Client: The target is small ubiquitin-related modifier: MSDTEAKPSTEDLGDKKEGEYIKLKVIGQDSSEIHFKVKMTTHLKKLKESYCQRQGVPMNSLRFLFEGQRITDNHTPKELGMEEEDVIEVYQEQTGGHSRI

The starting antibody Fv is: VH: EVQLLESGGGLVQPGGSLRLSCAASGFNFGFKYMSWVRQAPGKGLEWVSSITGLQEDTYYADSVKGRFTISRDNSKNTLYLQMNSLRAEDTAVYYCARLKLLGFGFDYAFDVWGQGTTVTVSS VL: QAVLTQPASLSASPGASASLTCTLRSGFNVGSYIIYWYQQKPGSPPQYLLRYKSDSYKQQGSGVPSRFSGSKDASANAGILLISGLQSEDEADYYCMIWQGYDAVFGGGTKLTVL

Predicted complex (target, then binder):
């Protein structure tokens, strides 16, 4: 996937009754892009699991980075200061997330 | 509301020094890549320098290497540009800008800009 | 080293379209670069508009009207910013930009006048 006007698939990973939700873009090296709507206080483990399930790969084969920082299972969008439309990069475990700027 | 506010501009003689500051608010400053971009009077935009988030790796345009130093203090949400050995051609409005990652890999836009601070270097 | 060349000025009528070009120096292939576009009105800082690499790799900045779009002309080795349905508030300077390694490289800018 790319950042086109056509919207990729979107998964809602939060409780719709509470709080702020944001849309996050999870983008792999093959340019595949999956959008997730997550509550600002929800642990990102489910996002990581859902992405891996869609790609048909085990959780331990991928790294998820936000702004060069590895996302742990217990991180929340609020703790990481994530904003609407923020990008999570996905790498194979053997590549470095900060090799760019 | 995401805001960037530059300060520290002024009039300085060639060979002098200035330190610019950029106060950031409304976002998690420590994770965001930041840059200085300048614009000489009546001219176009020129990138000056960038600094990464928590790792604080730095990059400079050739025109300023060895003279300018970009830094940040994440506890104060402030970006800095130390400018030494100033020259007339450094005269410009200096903008503080935030980088936003837009896709996989090196794909950043300057998505938030300050109002700029003016540096005038004249003999 | 890459250089981006933009015409200094361009005029167009309200309601018409403007096609702003950003030509990459020979020896560099525009198809390999993401072209970023910024708008700057007098007395104001620049604002990010959009970036374009291909129809499958493009992105519109937050709040930027859909009448702004990006493309490329491979035969001219150029990025293109298309502004359709021109309005008076579109009168501004427009800058293209690429990343060359970790360095941002801006074009010289085009002043768009809406008559």
């Amino acid at each position: 996937m790319s950042d086109t006007e056509a919207k990729p698939s979107t998964e809602d990973l939060g409780d719709k009754k509470e709080g702020e939700y944001i849309k996050l873009k999870v983008i792999g090296q093959d340019s595949s892009e999956i959008h997730f709507k997550v509550k600002m206080t929800t642990h990102l483990k489910k996002l990581k699991e859902s992405y891996c399930q869609r790609q048909g790969v085990p959780m331990n084969s991928l790294r998820f980075l936000f702004e060069g920082q590895r996302i742990t299972d217990n991180h929340t969008p609020k703790e990481l200061g994530m904003e609407e439309e923020d990008v999570i990069e996905v790498y194979q475990e053997q590549t470095g997330g900060h090799s760019r700027i | 509301e995401v805001q960037l506010l530059e300060s520290g501009g002024g009039l300085v003689q060639p060979g002098g020094s200035l330190r610019l500051s950029c106060a950031a608010s409304g976002f998690n400053f420590g994770f965001k890549y930041m840059s200085w971009v300048r614009q000489a009077p009546g001219k176009g935009l020129e990138w000056v320098s960038s600094i990464t988030g928590l790792q604080e790796d730095t990059y400079y345009a050739d025109s300023v290497k060895g003279r300018f130093t970009i830094s940040r203090d994440n506890s104060k949400n402030t970006l800095y540009l130390q400018m030494n050995s100033l020259r007339a051609e450094d005269t410009a409005v200096y903008y503080c800008a935030r980088l936003k990652l837009l896709g996989f890999g090196f794909d950043y836009a300057f998505d938030v800009w300050g109002q700029g601070t003016t540096v005038t270097v004249s003999s | 080293q890459a250089v981006l060349t933009q015409p200094a000025s361009l005029s167009a009528s309200p309601g018409a379209s403007a096609s702003l070009t950003c030509t990459l120096r020979s020896g560099f292939n525009v198809g390999s670069y993401i072209i970023y576009w910024y708008q700057q009105k007098p007395g104001s800082p620049p604002q990010y508009l959009l970036r374009y690499k291909s129809d499958s790799y493009k992105q519109q900045g937050s709040g930027v009207p859909s009448r702004f779009s990006g493309s490329k002309d491979a035969s001219a080795n150029a990025g293109i910013l298309l502004i359709s349905g021109l309005q008076s508030e579109d009168e501004a300077d427009y800058y293209c930009m690429i990343w060359q390694g970790y360095d941002a490289v801006f074009g010289g800018g085009t002043k768009l006048t809406v008559l």

Consultant: Every structure and outcome here is a computed prediction, with no experiment to confirm it.

Client: Numbering sequentially along each chain, how does the heavy Lys100 to Arg variant stack up against the start on binding?

Consultant: Ahead of it, by prediction. In CDR-H3, the lysine forms a salt bridge with target Asp86. Arginine keeps that, adds a bridge to Glu83 and hydrogen-bonds to the Glu84 backbone. Its broad guanidinium group probably spans this acidic target loop better. This variant becomes the reference, which further mutations build on.

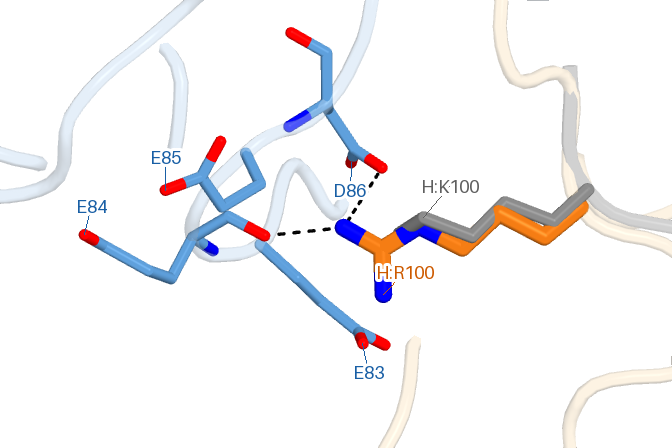
Heavy Lys100 to Arg, with the old side chain gray, the new one orange and target Glu83 through Asp86 blue. Each close-up shows one of several predicted models, with close polar atoms joined by dashes; the text counts only contacts that most of the models share.

Client: Does heavy Phe106 to Leu enhance binding?

Consultant: No, predicted binding is essentially unaltered. Neither side chain at this CDR-H3 position keeps a lasting contact with the target. The reference stands.

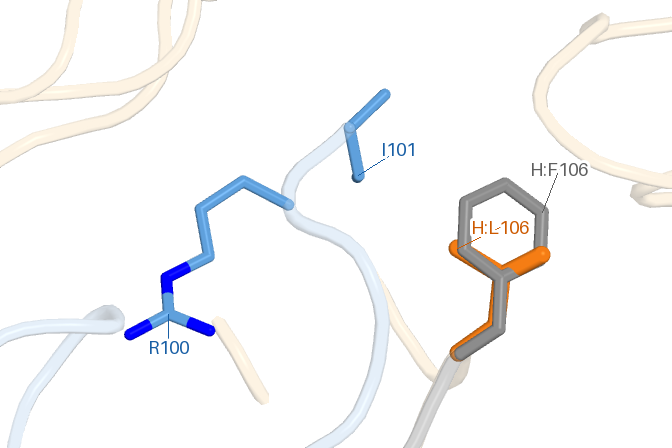
Heavy Phe106 to Leu, with target Arg100 and Ile101.

Client: Rate heavy Lys32 to Arg as positive, negative or null for affinity.

Consultant: Positive, most likely, with a large predicted gain. This CDR-H1 lysine already pairs with target Glu67 and Asp86. Arginine also reaches Glu83 and hydrogen-bonds to the Gly81 backbone, while heavy Phe31 gains contact with target Phe66. Arginine's extra hydrogen-bond donors seem well suited to a spot where acidic loops meet. This is the new reference.

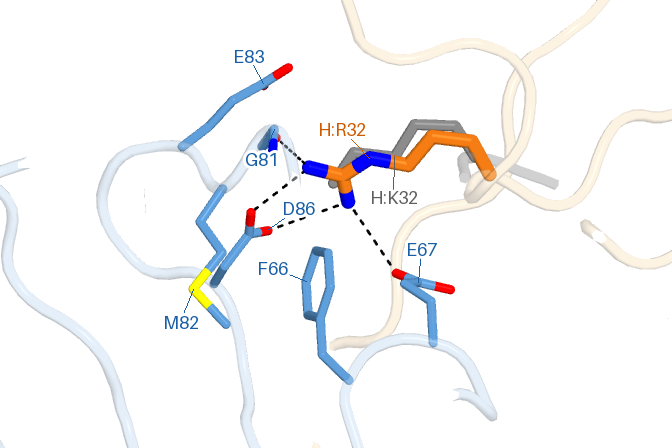
Heavy Lys32 to Arg, with target Phe66, Glu67, Gly81, Glu83 and Asp86.

Client: Is this new reference improved by heavy Phe106 to Leu?

Consultant: It appears not; modelled binding hardly changes. The position still has no stable contact. Elsewhere, heavy Tyr33 settles against target Glu67 and heavy Phe31 leaves target Phe66. The mutation is not kept.

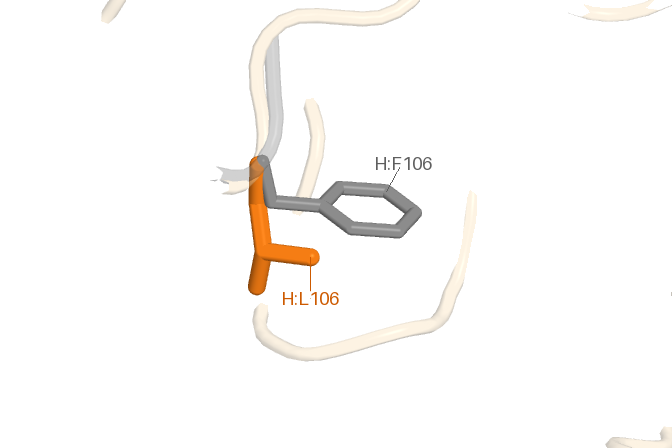
Heavy Phe106 to Leu, with no target residue near enough to draw.

Client: How does heavy Arg98 to Gln compare with the reference?

Consultant: Far behind it on predicted binding, so arginine stays. This CDR-H3 residue forms a salt bridge with target Glu83, which neutral glutamine cannot do. The variant has no reliable placement on the target, so blaming the lost charge is an inference.

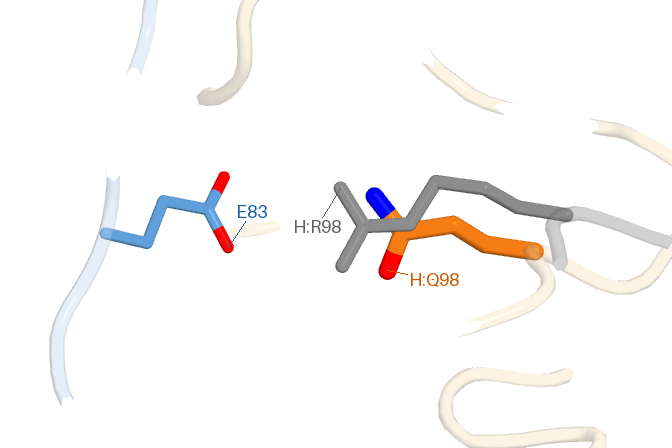
Heavy Arg98 to Gln, with target Glu83.

Client: Does the heavy Phe31 to Tyr variant enhance binding?

Consultant: No, computed binding is about the same. Either ring in CDR-H1 rests against target Phe66, Gln69 and Leu80, and the added hydroxyl apparently contributes little. Phenylalanine remains.

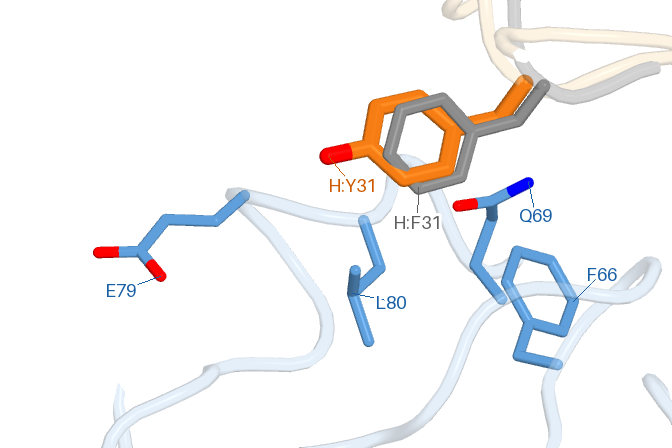
Heavy Phe31 to Tyr, with target Phe66, Gln69, Glu79 and Leu80.

Client: Is heavy Asn28 to His positive, negative or null for affinity?

Consultant: Null, the prediction suggests. Both side chains at this CDR-H1 position only graze target Glu79, Leu80 and Gly81, where a helix ends. Heavy Phe31 loses contact with target Phe66 at no evident cost. The reference is unchanged.

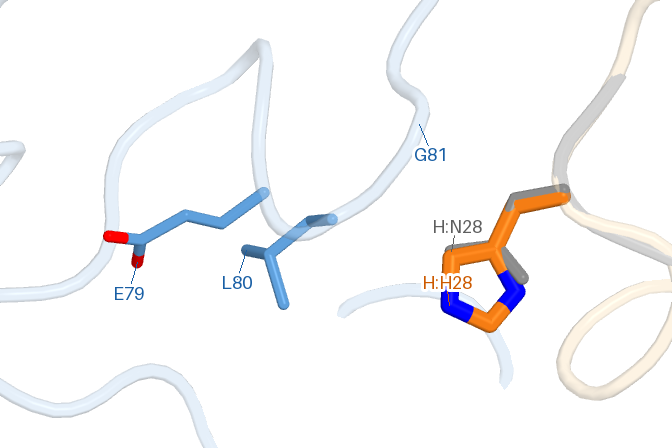
Heavy Asn28 to His, with target Glu79, Leu80 and Gly81.

Client: Is the binder improved by heavy Arg32 to Glu?

Consultant: It appears not; predicted binding worsens greatly, and no dependable pose emerges. Arginine engages target Glu67, Glu83, Asp86 and the Gly81 backbone. Glutamate would put a negative charge among those carboxylates, presumably turning attraction into repulsion. Arginine is retained.

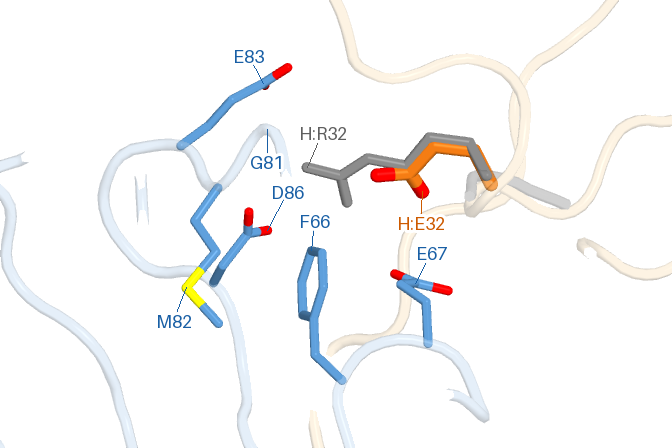
Heavy Arg32 to Glu laid onto the reference pose, with target Glu67, Gly81, Glu83 and Asp86.

Client: How does heavy Phe31 to Asp together with heavy Arg100 to Asn stack up?

Consultant: Far behind the reference in the prediction, with no trustworthy pose. Aspartate replaces the ring lying on target Phe66, Gln69 and Leu80 with a charge near an acidic surface. Asparagine cannot form arginine's salt bridges to target Glu83 and Asp86. Either or both could be responsible, and neither is kept.

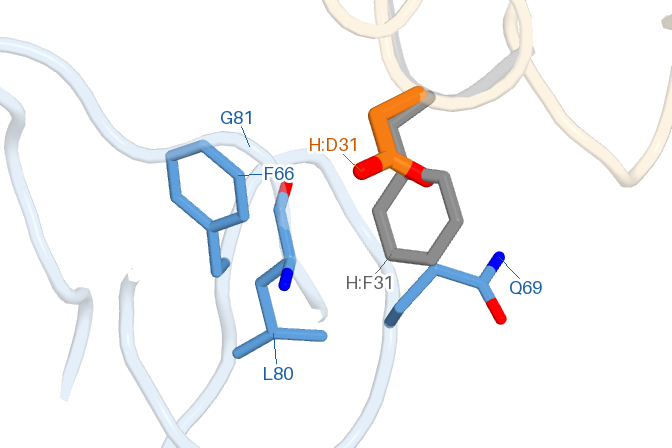
Heavy Phe31 to Asp laid onto the reference pose, with target Phe66, Gln69, Leu80 and Gly81.

Client: Does combining heavy Arg100 to Lys with heavy Leu101 to Lys enhance binding?

Consultant: No, expected binding is roughly unaltered. Heavy Lys100 holds target Asp86 and the Glu84 backbone and touches Glu85, but both this position and heavy Arg32 lose their bridges to Glu83. Heavy Lys101 lies along target strand residues Val87 and Glu89, as leucine does, and adds a salt bridge to Glu89. Gain and loss may cancel, though this variant cannot separate them. The reference stands.

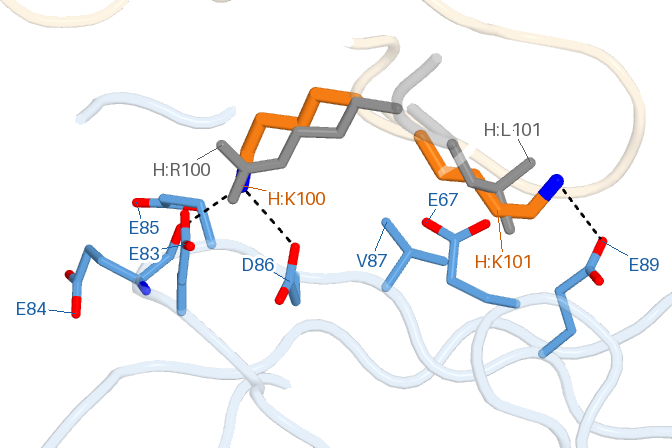
Heavy Arg100 to Lys and Leu101 to Lys, with target Glu67, Glu83 through Val87, and Glu89.

Client: How would you rate heavy Leu54 to Thr for affinity?

Consultant: Most likely null, as modelled. Both residues contact target Gln69 from CDR-H2. The heavy Gly30 backbone gains a hydrogen bond to Gln69, and heavy Arg32 nestles against target Glu67, yet these additions bring no clear benefit. Leucine stays.

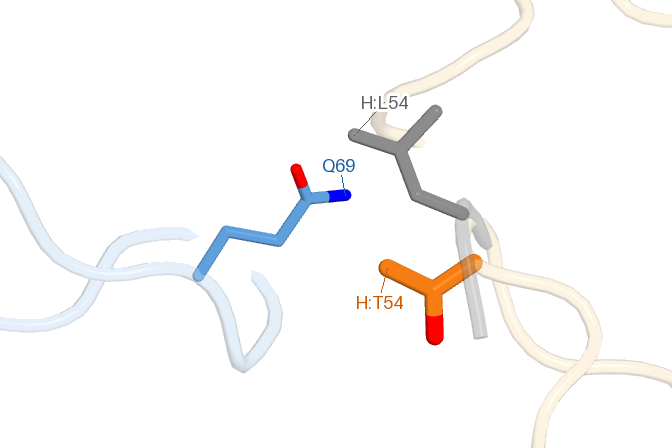
Heavy Leu54 to Thr, with target Gln69.

Client: Is the binder improved by heavy Asn28 to Val plus heavy Phe106 to Leu?

Consultant: It appears so; predicted binding is better, and both mutations enter the reference. Where asparagine only skims the helix end, valine sits against target Gly81, plausibly because a compact branched side chain fits the backbone that glycine leaves exposed. Heavy Leu106 has no persistent contact. Heavy Tyr33 gains target Glu67 and heavy Phe31 loses target Phe66, but the leucine mutation alone produces those shifts without benefit. That points to valine, although it may need the leucine alongside it.

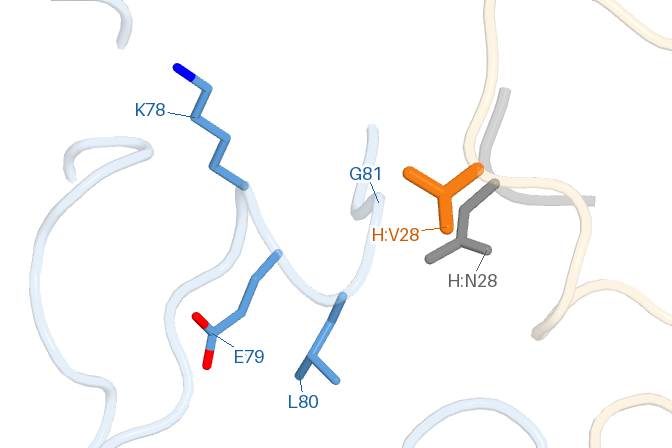
Heavy Asn28 to Val, with target Lys78 through Gly81.

Client: Where does heavy Tyr33 to Ser stand against that reference?

Consultant: Roughly level in predicted binding. The CDR-H1 tyrosine leans on target Glu67, which serine scarcely reaches, so that contact seems to matter little. Tyrosine remains.

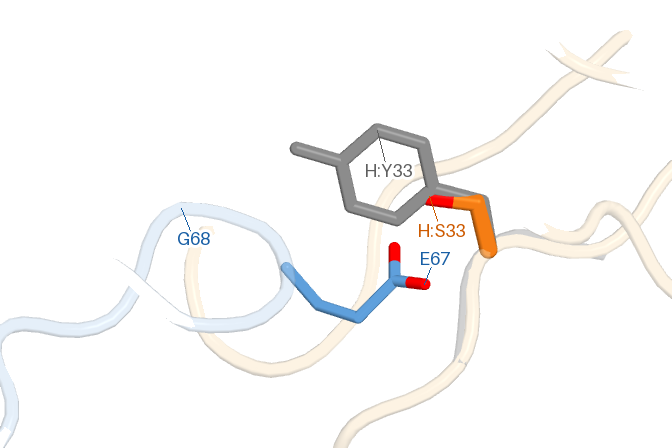
Heavy Tyr33 to Ser, with target Glu67 and Gly68.

Client: Does heavy Glu56 to Gly enhance binding?

Consultant: No, modelled binding is much the same. Neither residue engages the target consistently from this CDR-H2 position, which may be why removing a negative charge does not help against this acidic site. The mutation is dropped.

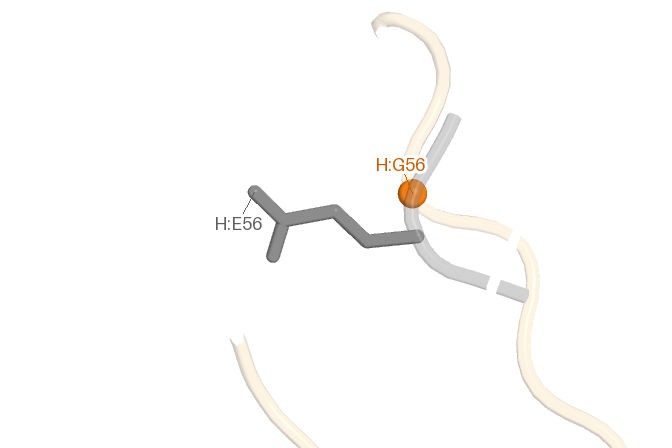
Heavy Glu56 to Gly, with no target residue close enough to show.

Client: Rate heavy Val28 to Thr with heavy Phe31 to Met as positive, negative or null.

Consultant: Null for predicted affinity, most likely. Threonine, shaped like valine, keeps the contact with target Gly81. Methionine retains target Gln69 and trades Leu80 for Phe66, suggesting that a flexible nonpolar chain can stand in for the ring, at least in this pairing. Neither is carried forward.

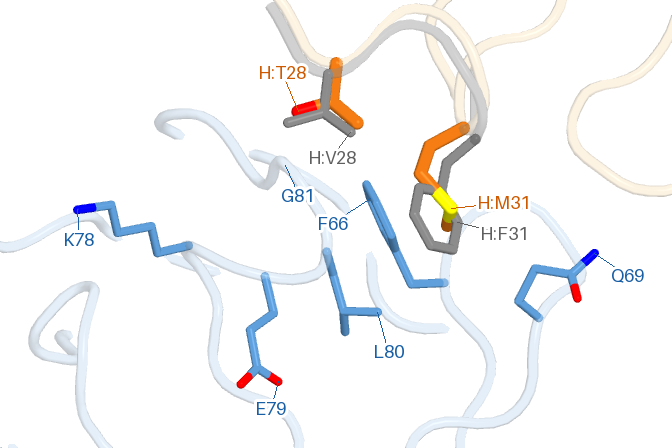
Heavy Val28 to Thr and Phe31 to Met, with target Phe66, Gln69 and Lys78 through Gly81.

Client: Which design is best overall?

Consultant: The one carrying heavy Asn28 to Val, Lys32 to Arg, Lys100 to Arg and Phe106 to Leu. It is predicted to bind far better than the start, with a confidently modelled interface.

Its sequence is: VH: EVQLLESGGGLVQPGGSLRLSCAASGFVFGFRYMSWVRQAPGKGLEWVSSITGLQEDTYYADSVKGRFTISRDNSKNTLYLQMNSLRAEDTAVYYCARLRLLGFGLDYAFDVWGQGTTVTVSS VL: QAVLTQPASLSASPGASASLTCTLRSGFNVGSYIIYWYQQKPGSPPQYLLRYKSDSYKQQGSGVPSRFSGSKDASANAGILLISGLQSEDEADYYCMIWQGYDAVFGGGTKLTVL

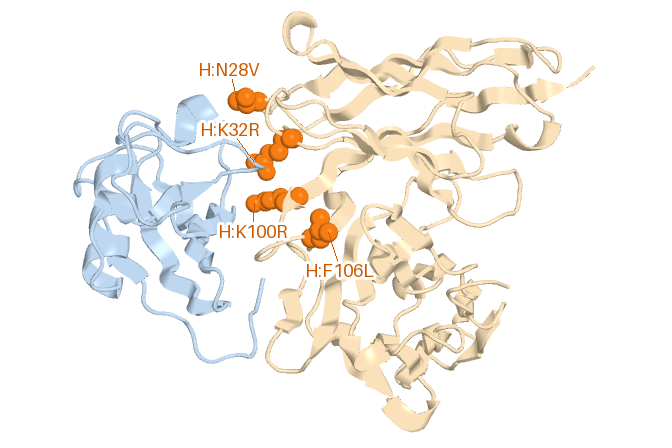
The whole final complex, with the target pale blue, the binder pale orange and side chains differing from the start as orange spheres.

Client: What does this target want from a binder?

Consultant: The predictions chiefly favor arginines at heavy 32, 98 and 100, facing the acidic patch of target Glu67, Glu83 and Asp86. As single mutations at heavy 32 and 100, arginine beats lysine, apparently by reaching more carboxylates and the loop backbone.

Around that core, they favor a small branched residue, valine or threonine, at heavy 28, and a sizeable, mostly nonpolar one at heavy 31: phenylalanine, tyrosine or methionine. Heavy 101 covers target Val87 and Glu89 with leucine or, in a paired mutation, lysine. Heavy Phe104 lies across target Ile27, Gly28, Gln29, Glu89 and Tyr91, and the heavy Gly105 backbone hydrogen-bonds to Glu89, though no variant tests either.

The single mutations at heavy 33, 54, 56 and 106 make little predicted difference. What the predictions disfavor is reversing the charge at heavy 32, neutralizing heavy 98, or pairing an acid at heavy 31 with loss of the charge at heavy 100.